# Reviewing a minibinder against ferredoxin-thioredoxin reductase

A proline flanked by two cysteines sits in a loop at this site on the catalytic chain of ferredoxin-thioredoxin reductase from Laminariales. The starting design, a 75-residue minibinder, met that loop and nearby helices mainly through its first helix, third helix and C-terminal tail. All structures and binding outcomes here were computed, and none was measured in an assay.

Target sequence: MHSTKSENFYNRLKEMHNFAEIYAKQTNTFFCLDPSITSVIITGLATYKDQYGVPLCPCRNFRSEKAEIELNYWVCPCVSMRERKECHCKLFVQPNDSSASETQKISLDTIYKNL

Starting binder: QLSIKERRKILAILRRLIRLELKKLPPEERKKYEKEFRKLAREAKKDPTPEAVNKVRRLWRKIVLKNAGFPPELQ

Folding the sequences together gives this model.
């Protein structure tokens, strides 16, 4: 029934990690050449999901997170990513972008190392 | 290699994430970390070298570990 504060955050982190790998495959996009960017963004999504219940985009500065949740514009995957495959965070990078890696996977060890 | 533009973007993200983590701390402990945060964030904003941004990231990591503990897989 219960989760500790730390257990909740790490559960959100695993959820966002799994989402990112699945979605990159579904959209034929790739992670950034620099895995520290990927790690920070995945952790940022987890932080927002843990605190607000949805994975708000870490790249956006919101005046009101509650208002943004209702709009669902910058809840990952945001409208620009859903419609145009344009992830401004560089979590999902199109293969023709110079910052794209060849991988759609990142280990939890790598994410934790950059934590 | 991150460009200066990318490092500024990462810095902005880290600053927001640190603020979210700081809210979880008791007030006296929060004030301690806020002082260190303001110093490091100001330095990184003025000159976002990889080292300066990494200092902000390490502060973020320290607060996350204090609030959340170590990941189970690292125990």
């Amino acid at each position: 029934m219960h989760s500790t504060k730390s257990e909740n955050f790490y559960n959100r982190l695993k959820e966002m990690h799994n989402f990112a790998e699945i979605y990159a495959k579904q959209t034929n996009t790739f992670f950034c050449l620099d895995p520290s960017i990927t790690s920070v963004i995945i952790t940022g999504l987890a932080t927002y999901k843990d605190q607000y219940g949805v994975p708000l985009c870490p790249c956006r500065n919101f005046r009101s997170e509650k208002a943004e949740i209702e709009l669902n514009y910058w809840v990952c995957p945001c409208v620009s990513m859903r419609e145009r495959k344009e992830c401004h965070c560089k979590l999902f990078v199109q293969p023709n972008d110079s910052s794209a890696s060849e991988t759609q996977k990142i280990s939890l060890d790598t994410i934790y190392k950059n934590l | 290699q991150l460009s200066i533009k990318e490092r500024r973007k990462i810095l902005a993200i880290l600053r927001r994430l640190i603020r979210l983590e700081l809210k979880k701390l008791p007030p006296e402990e929060r004030k301690k970390y806020e002082k260190e945060f303001r110093k490091l964030a100001r330095e990184a904003k003025k000159d976002p070298t990889p080292e300066a941004v990494n200092k902000v990231r390490r502060l973020w990591r320290k607060i996350v570990l204090k609030n959340a503990g170590f990941p189970p897989e690292l125990q």

## The binder's helices along the target's helical face

Carrying V64W, the binder was predicted to bind worse than the starting design. Its Val64, in the third helix, had rested against the target's Phe9, and with tryptophan there the complex could not be modelled reliably. The indole may have been too large for the space.

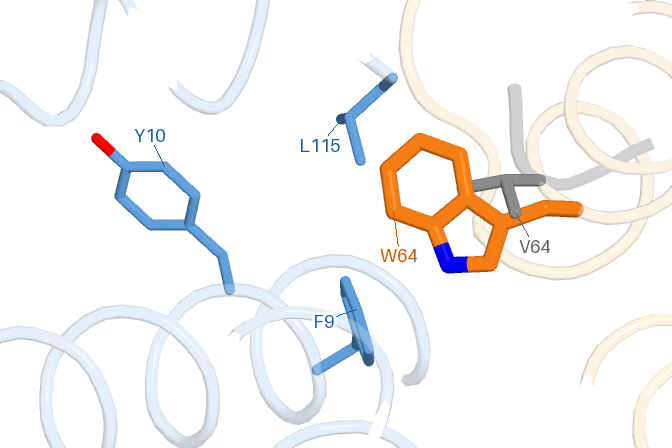
V64W near target Phe9, Tyr10 and Leu115, with the old side chain in gray, the new one in orange and target residues in blue. In every panel, a dashed line is a polar contact in that particular model; the description keeps to bonds found in a majority of the models.

Swapping in L20A left a weaker predicted binder. Leu20, in the binder's first helix, had lain against the target's Thr47 and Tyr48. The alanine variant found no dependable binding position, perhaps because a methyl group could not cover that surface.

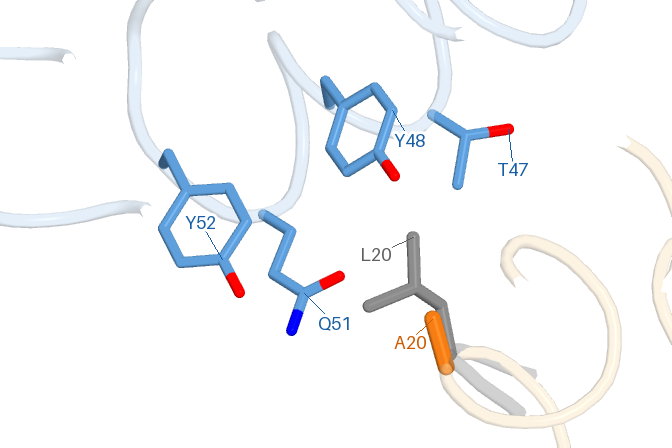
L20A beside target Thr47, Tyr48, Gln51 and Tyr52.

In the third helix, W60Y raised predicted binding greatly. The binder's Trp60 had touched the target's Thr43, whereas Tyr60 also reached Val40 and Leu115. Along the first helix, binder Lys9, Ile13 and Arg16 gained packing against target His88, Ile41 and Arg60, respectively. The smaller ring may have let both helices settle more closely. W60Y was carried forward in the best design so far.

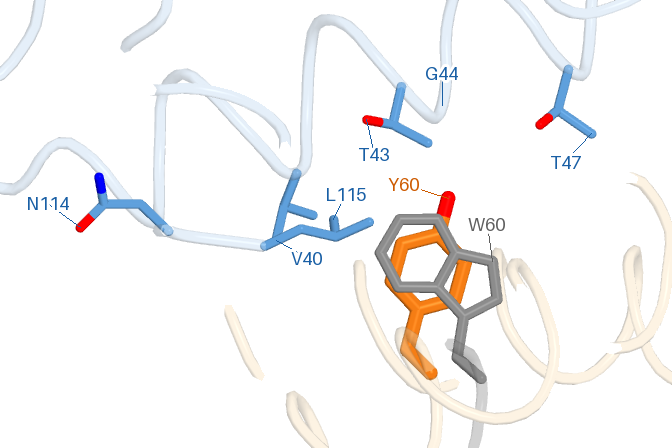
W60Y among target Val40, Thr43, Thr47 and Leu115.

## The contact with the histidine loop and the binder's tail

With K9R added, the binder was expected to bind worse than the best design so far. Its Lys9 had leaned on the target's His88 and hydrogen-bonded to that residue's backbone, while arginine only grazed it. New contacts in and beside the binder's tail did not compensate, and positive charge alone seemed insufficient at this position.

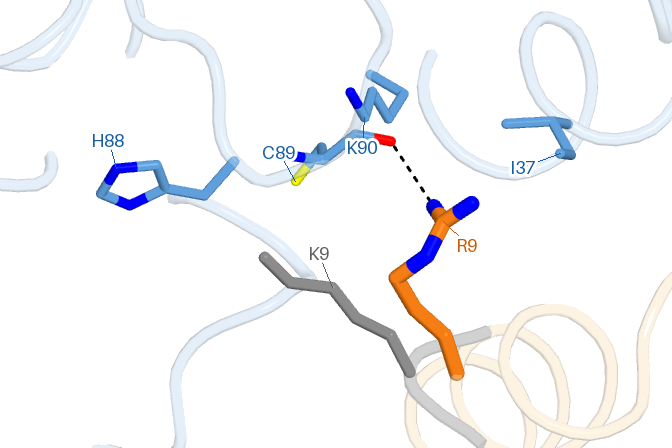
K9R near target Ile37, His88, Cys89 and Lys90.

The swap L74S made for a much weaker binder in the prediction. Leu74, in the binder's tail, had nestled against the target's Tyr10 and Leu108, but serine kept no lasting contact. Binder Phe70 also shifted from target Leu13 and Leu115 toward Tyr10, suggesting that the leucine had helped hold the tail in place.

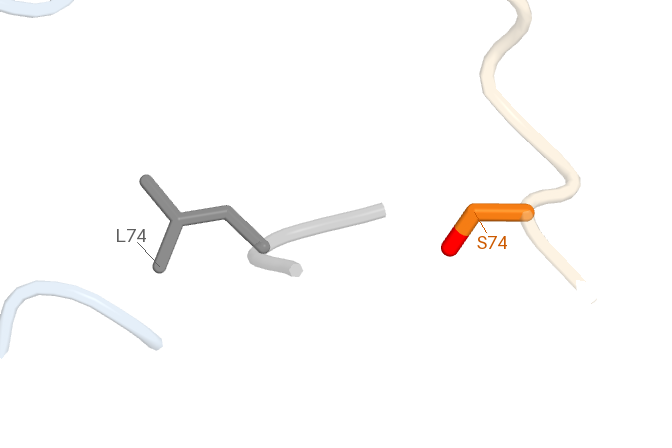
L74S, with the old binder laid onto the new pose and no target residue close enough to be drawn.

## The target's C-terminus and central helix

In the third helix, R61V sharply lowered computed binding. The binder's Arg61 had lain along the target's Tyr112 and Leu115, hydrogen-bonding to both backbones and to the tyrosine side chain. Valine has neither that reach nor side-chain hydrogen-bond donors, which probably explains why the variant could not be placed with confidence.

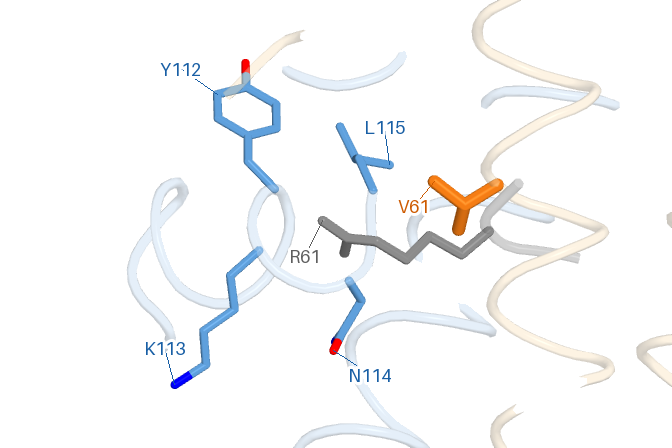
R61V beside target Tyr112, Lys113, Asn114 and Leu115.

Carrying I10V, the binder was predicted to bind far worse. Its Val10 still touched the target's Ile37, as isoleucine had, while in the distant tail Phe70 lost target Leu13 and Gln75 lost target Tyr112. A shorter side chain may have buried less surface, but the local contacts did not explain so large a drop.

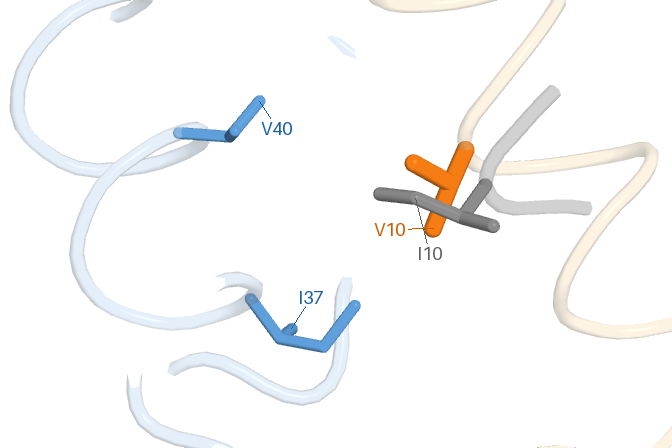
I10V next to target Ile37 and Val40.

Swapping in I13F left modelled binding much weaker. The binder's Ile13 had fitted against the target's Ile41, Pro58 and Cys59. Phenylalanine traded Cys59 for Val40, while binder Arg16 picked up packing and a backbone hydrogen bond at Cys59. Contacts remained plentiful, so a poor fit of the flat ring between the target's helix and loop is only a possible cause.

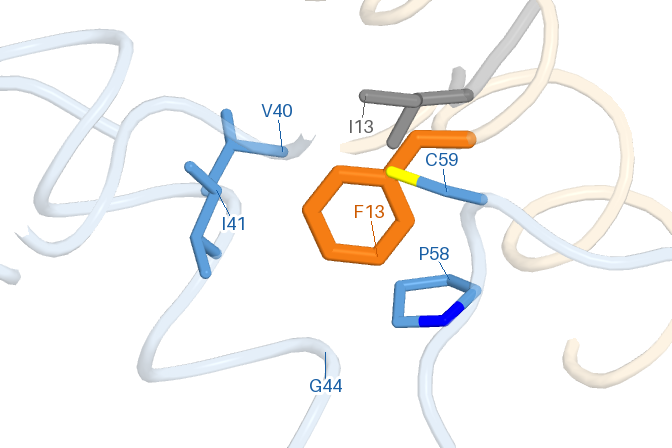
I13F among target Val40, Ile41, Pro58 and Cys59.

Farther along the first helix, E21D cut predicted binding steeply. The binder's Glu21 had hydrogen-bonded to the target's Thr47, and no trustworthy complex emerged with aspartate. The charge was unchanged, so the likely problem was a carboxylate held one methylene short of the threonine hydroxyl.

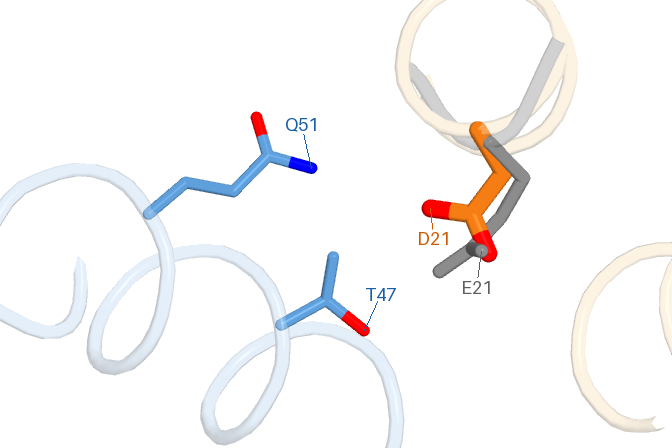
E21D near target Thr47 and Gln51, with the variant laid onto the earlier design's pose.

## The third helix and tail near the target's N-terminal helix

With P71E, the binder was computed to bind far worse than the best design so far. Its Pro71 had sat against the target's Tyr10, whereas glutamate touched Met1 instead. Binder Arg61 also lost its hydrogen bond to the backbone of target Leu115. Proline stiffens a loop and sits well on aromatic rings, and a flexible, charged residue plausibly gave up both benefits.

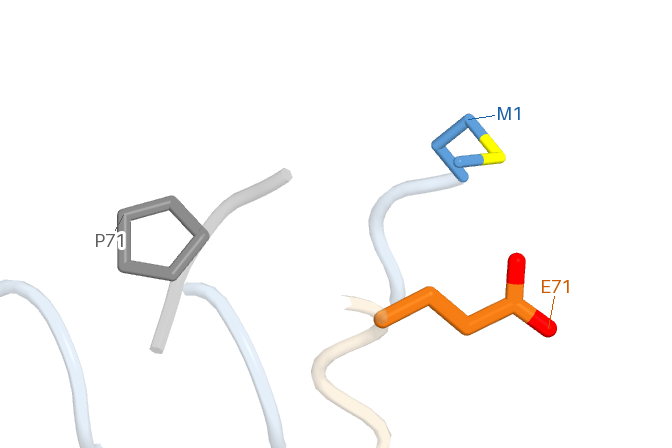
P71E near target Met1, with the old binder laid onto the new pose.

Introducing V64F gave a weaker predicted binder. In the design carrying Tyr60, binder Val64 touched the target's Thr43, and phenylalanine extended that to Phe9 and Leu115. However, binder Tyr60 exchanged its packing on Thr43 for a hydrogen bond, and binder Ala68 lost its backbone hydrogen bond to target Ser6. As with tryptophan, the extra bulk may have crowded the interface.

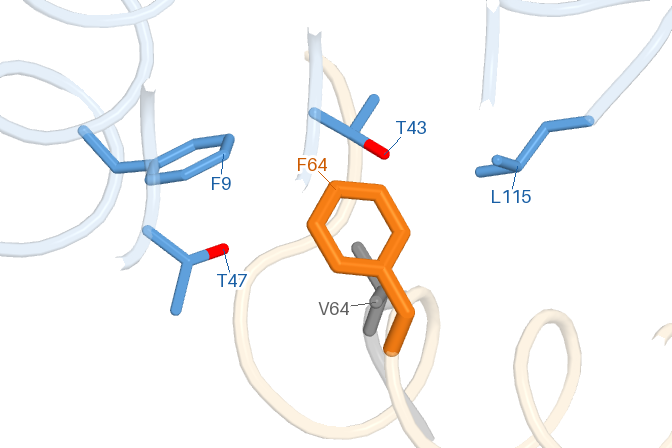
V64F among target Phe9, Thr43, Thr47 and Leu115.

At the same position, V64A greatly lowered expected binding. Alanine lost valine's contact with the target's Thr43 and found no stable replacement. The binder's first helix rearranged its contacts, gaining some but losing the bond from Glu21 to target Thr47. With both larger and smaller residues faring worse, valine appeared to be a well-sized spacer.

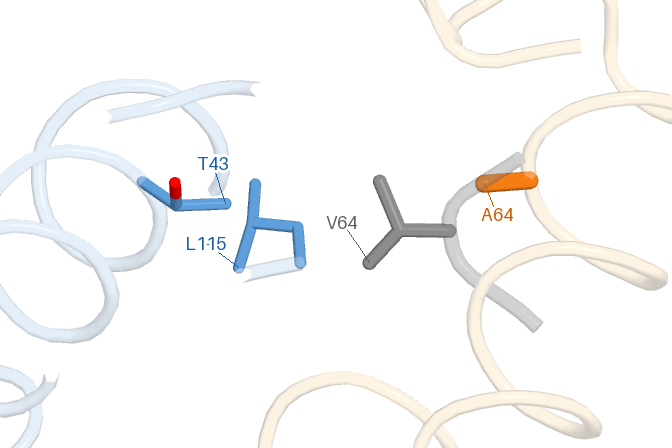
V64A beside target Thr43 and Leu115.

Carrying F70I, the binder bound far worse in the prediction. Its Phe70 had lodged among the target's Leu13, Tyr112 and Leu115, while isoleucine merely brushed Ser6 and Tyr112. Binder Pro71 also left target Tyr10. The aromatic ring probably anchored the tail by bridging the two ends of the target chain.

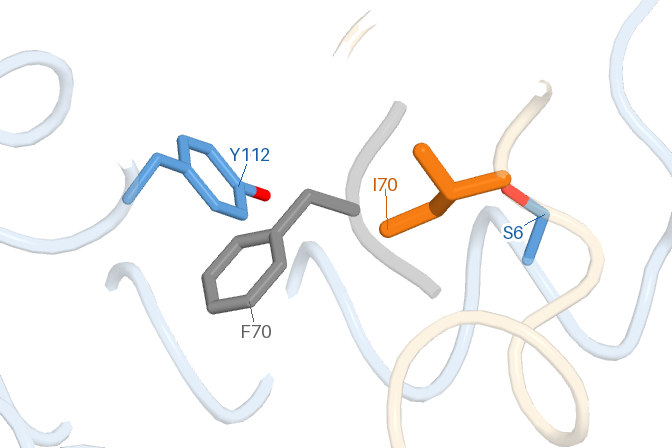
F70I near target Ser6 and Tyr112, with the old binder laid onto the new pose.

Swapping in G69Y left a much weaker binder as modelled. The binder's Gly69 had only skimmed the target's Phe9, yet the tyrosine variant had no convincing bound arrangement. Glycine just past a helix often adopts backbone angles that strain other residues, so the swap may have disrupted the turn into the tail.

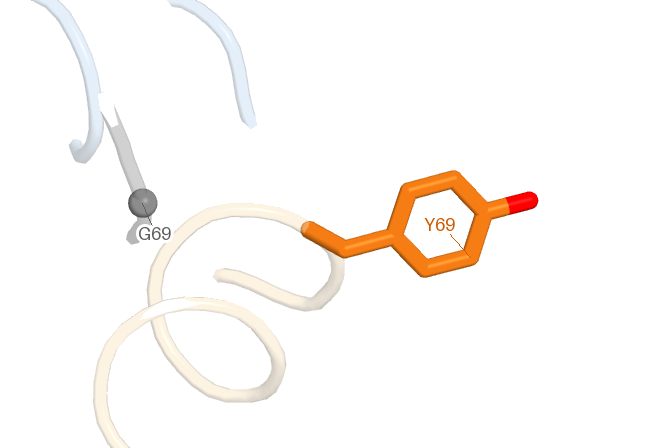
G69Y, with the variant laid onto the earlier design's pose and no target residue close enough to be drawn.

## The nonpolar face of the first helix

Here I10F raised predicted binding by a wide margin. The binder's Phe10 kept isoleucine's contact with the target's Ile37 and added Val40, although binder Leu74 and Gln75 let go of target Tyr10 and Tyr112, respectively. Together with the valine result, this suggested that the patch rewarded broader nonpolar coverage. I10F joined W60Y in the best design so far.

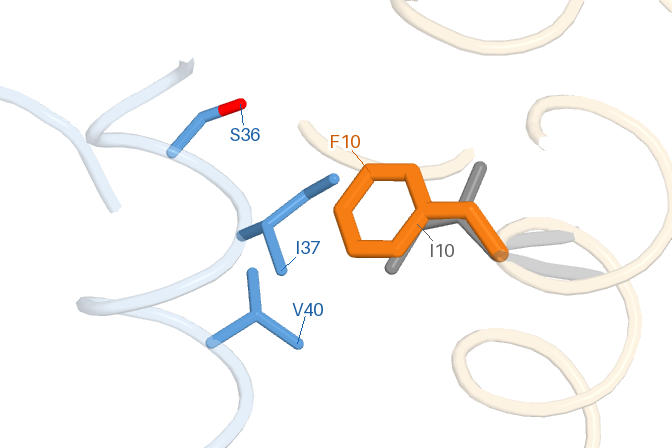
I10F beside target Ser36, Ile37 and Val40.

With L17A added to that pair, the binder was predicted to bind worse. Its Leu17 had spanned the target's Gly44 and Pro58, and alanine held on to neither. Binder Glu6 also lost a salt bridge to target Lys90, while binder Leu20 and Lys24 gained contacts with target Gln51. Glycine leaves a hollow on a helix surface, which the longer leucine probably filled.

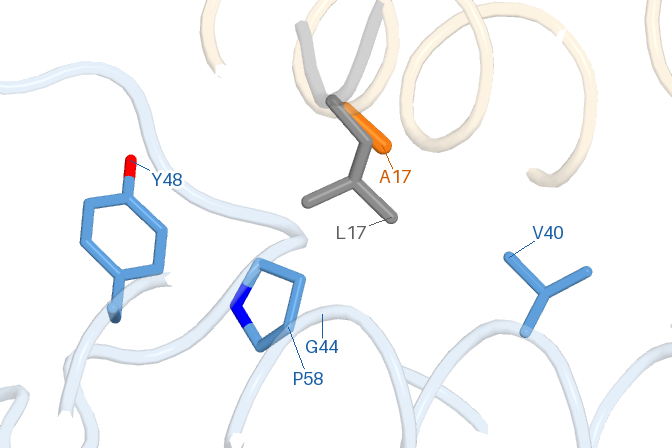
L17A among target Val40, Gly44, Tyr48 and Pro58.

## The interface as a whole

The best design overall carried I10F/W60Y. It was predicted to bind far better than the start, with a confidently modelled interface.

Final binder: QLSIKERRKFLAILRRLIRLELKKLPPEERKKYEKEFRKLAREAKKDPTPEAVNKVRRLYRKIVLKNAGFPPELQ

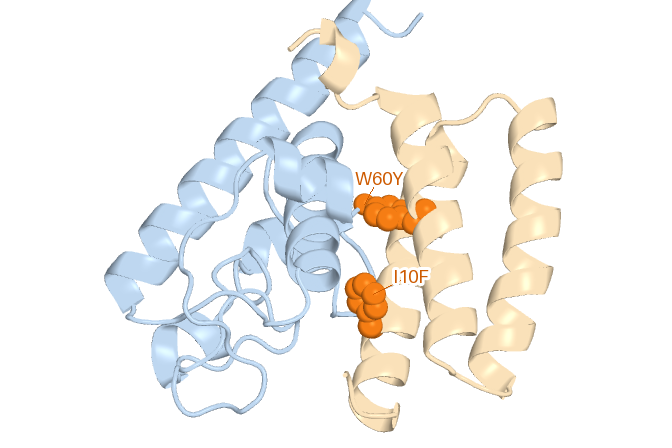
The whole final complex, with the target in pale blue, the binder in pale orange and the side chains changed by I10F/W60Y as orange spheres.

On the binder's first helix, the predictions favored carefully sized nonpolar side chains: Phe10 over target Ile37 and Val40, branched Ile13 against target Ile41, Pro58 and Cys59, Leu17 over target Gly44, and Leu20 on target Thr47 and Tyr48. On the third helix, they favored tyrosine over tryptophan at position 60 and a medium-sized valine at 64, both against target Thr43.

Among the binder's polar residues, they favored Lys9 at target His88, Glu21 at target Thr47, and Arg61 at the target's C-terminal backbone. The tail did best with glycine at 69, an aromatic ring at 70, proline at 71 and leucine at 74. The predictions argued against trimming the nonpolar contacts, shortening Glu21 or Arg61, replacing Lys9 with arginine, making positions 71 or 74 polar, and putting aromatic rings at 13, 64 or 69.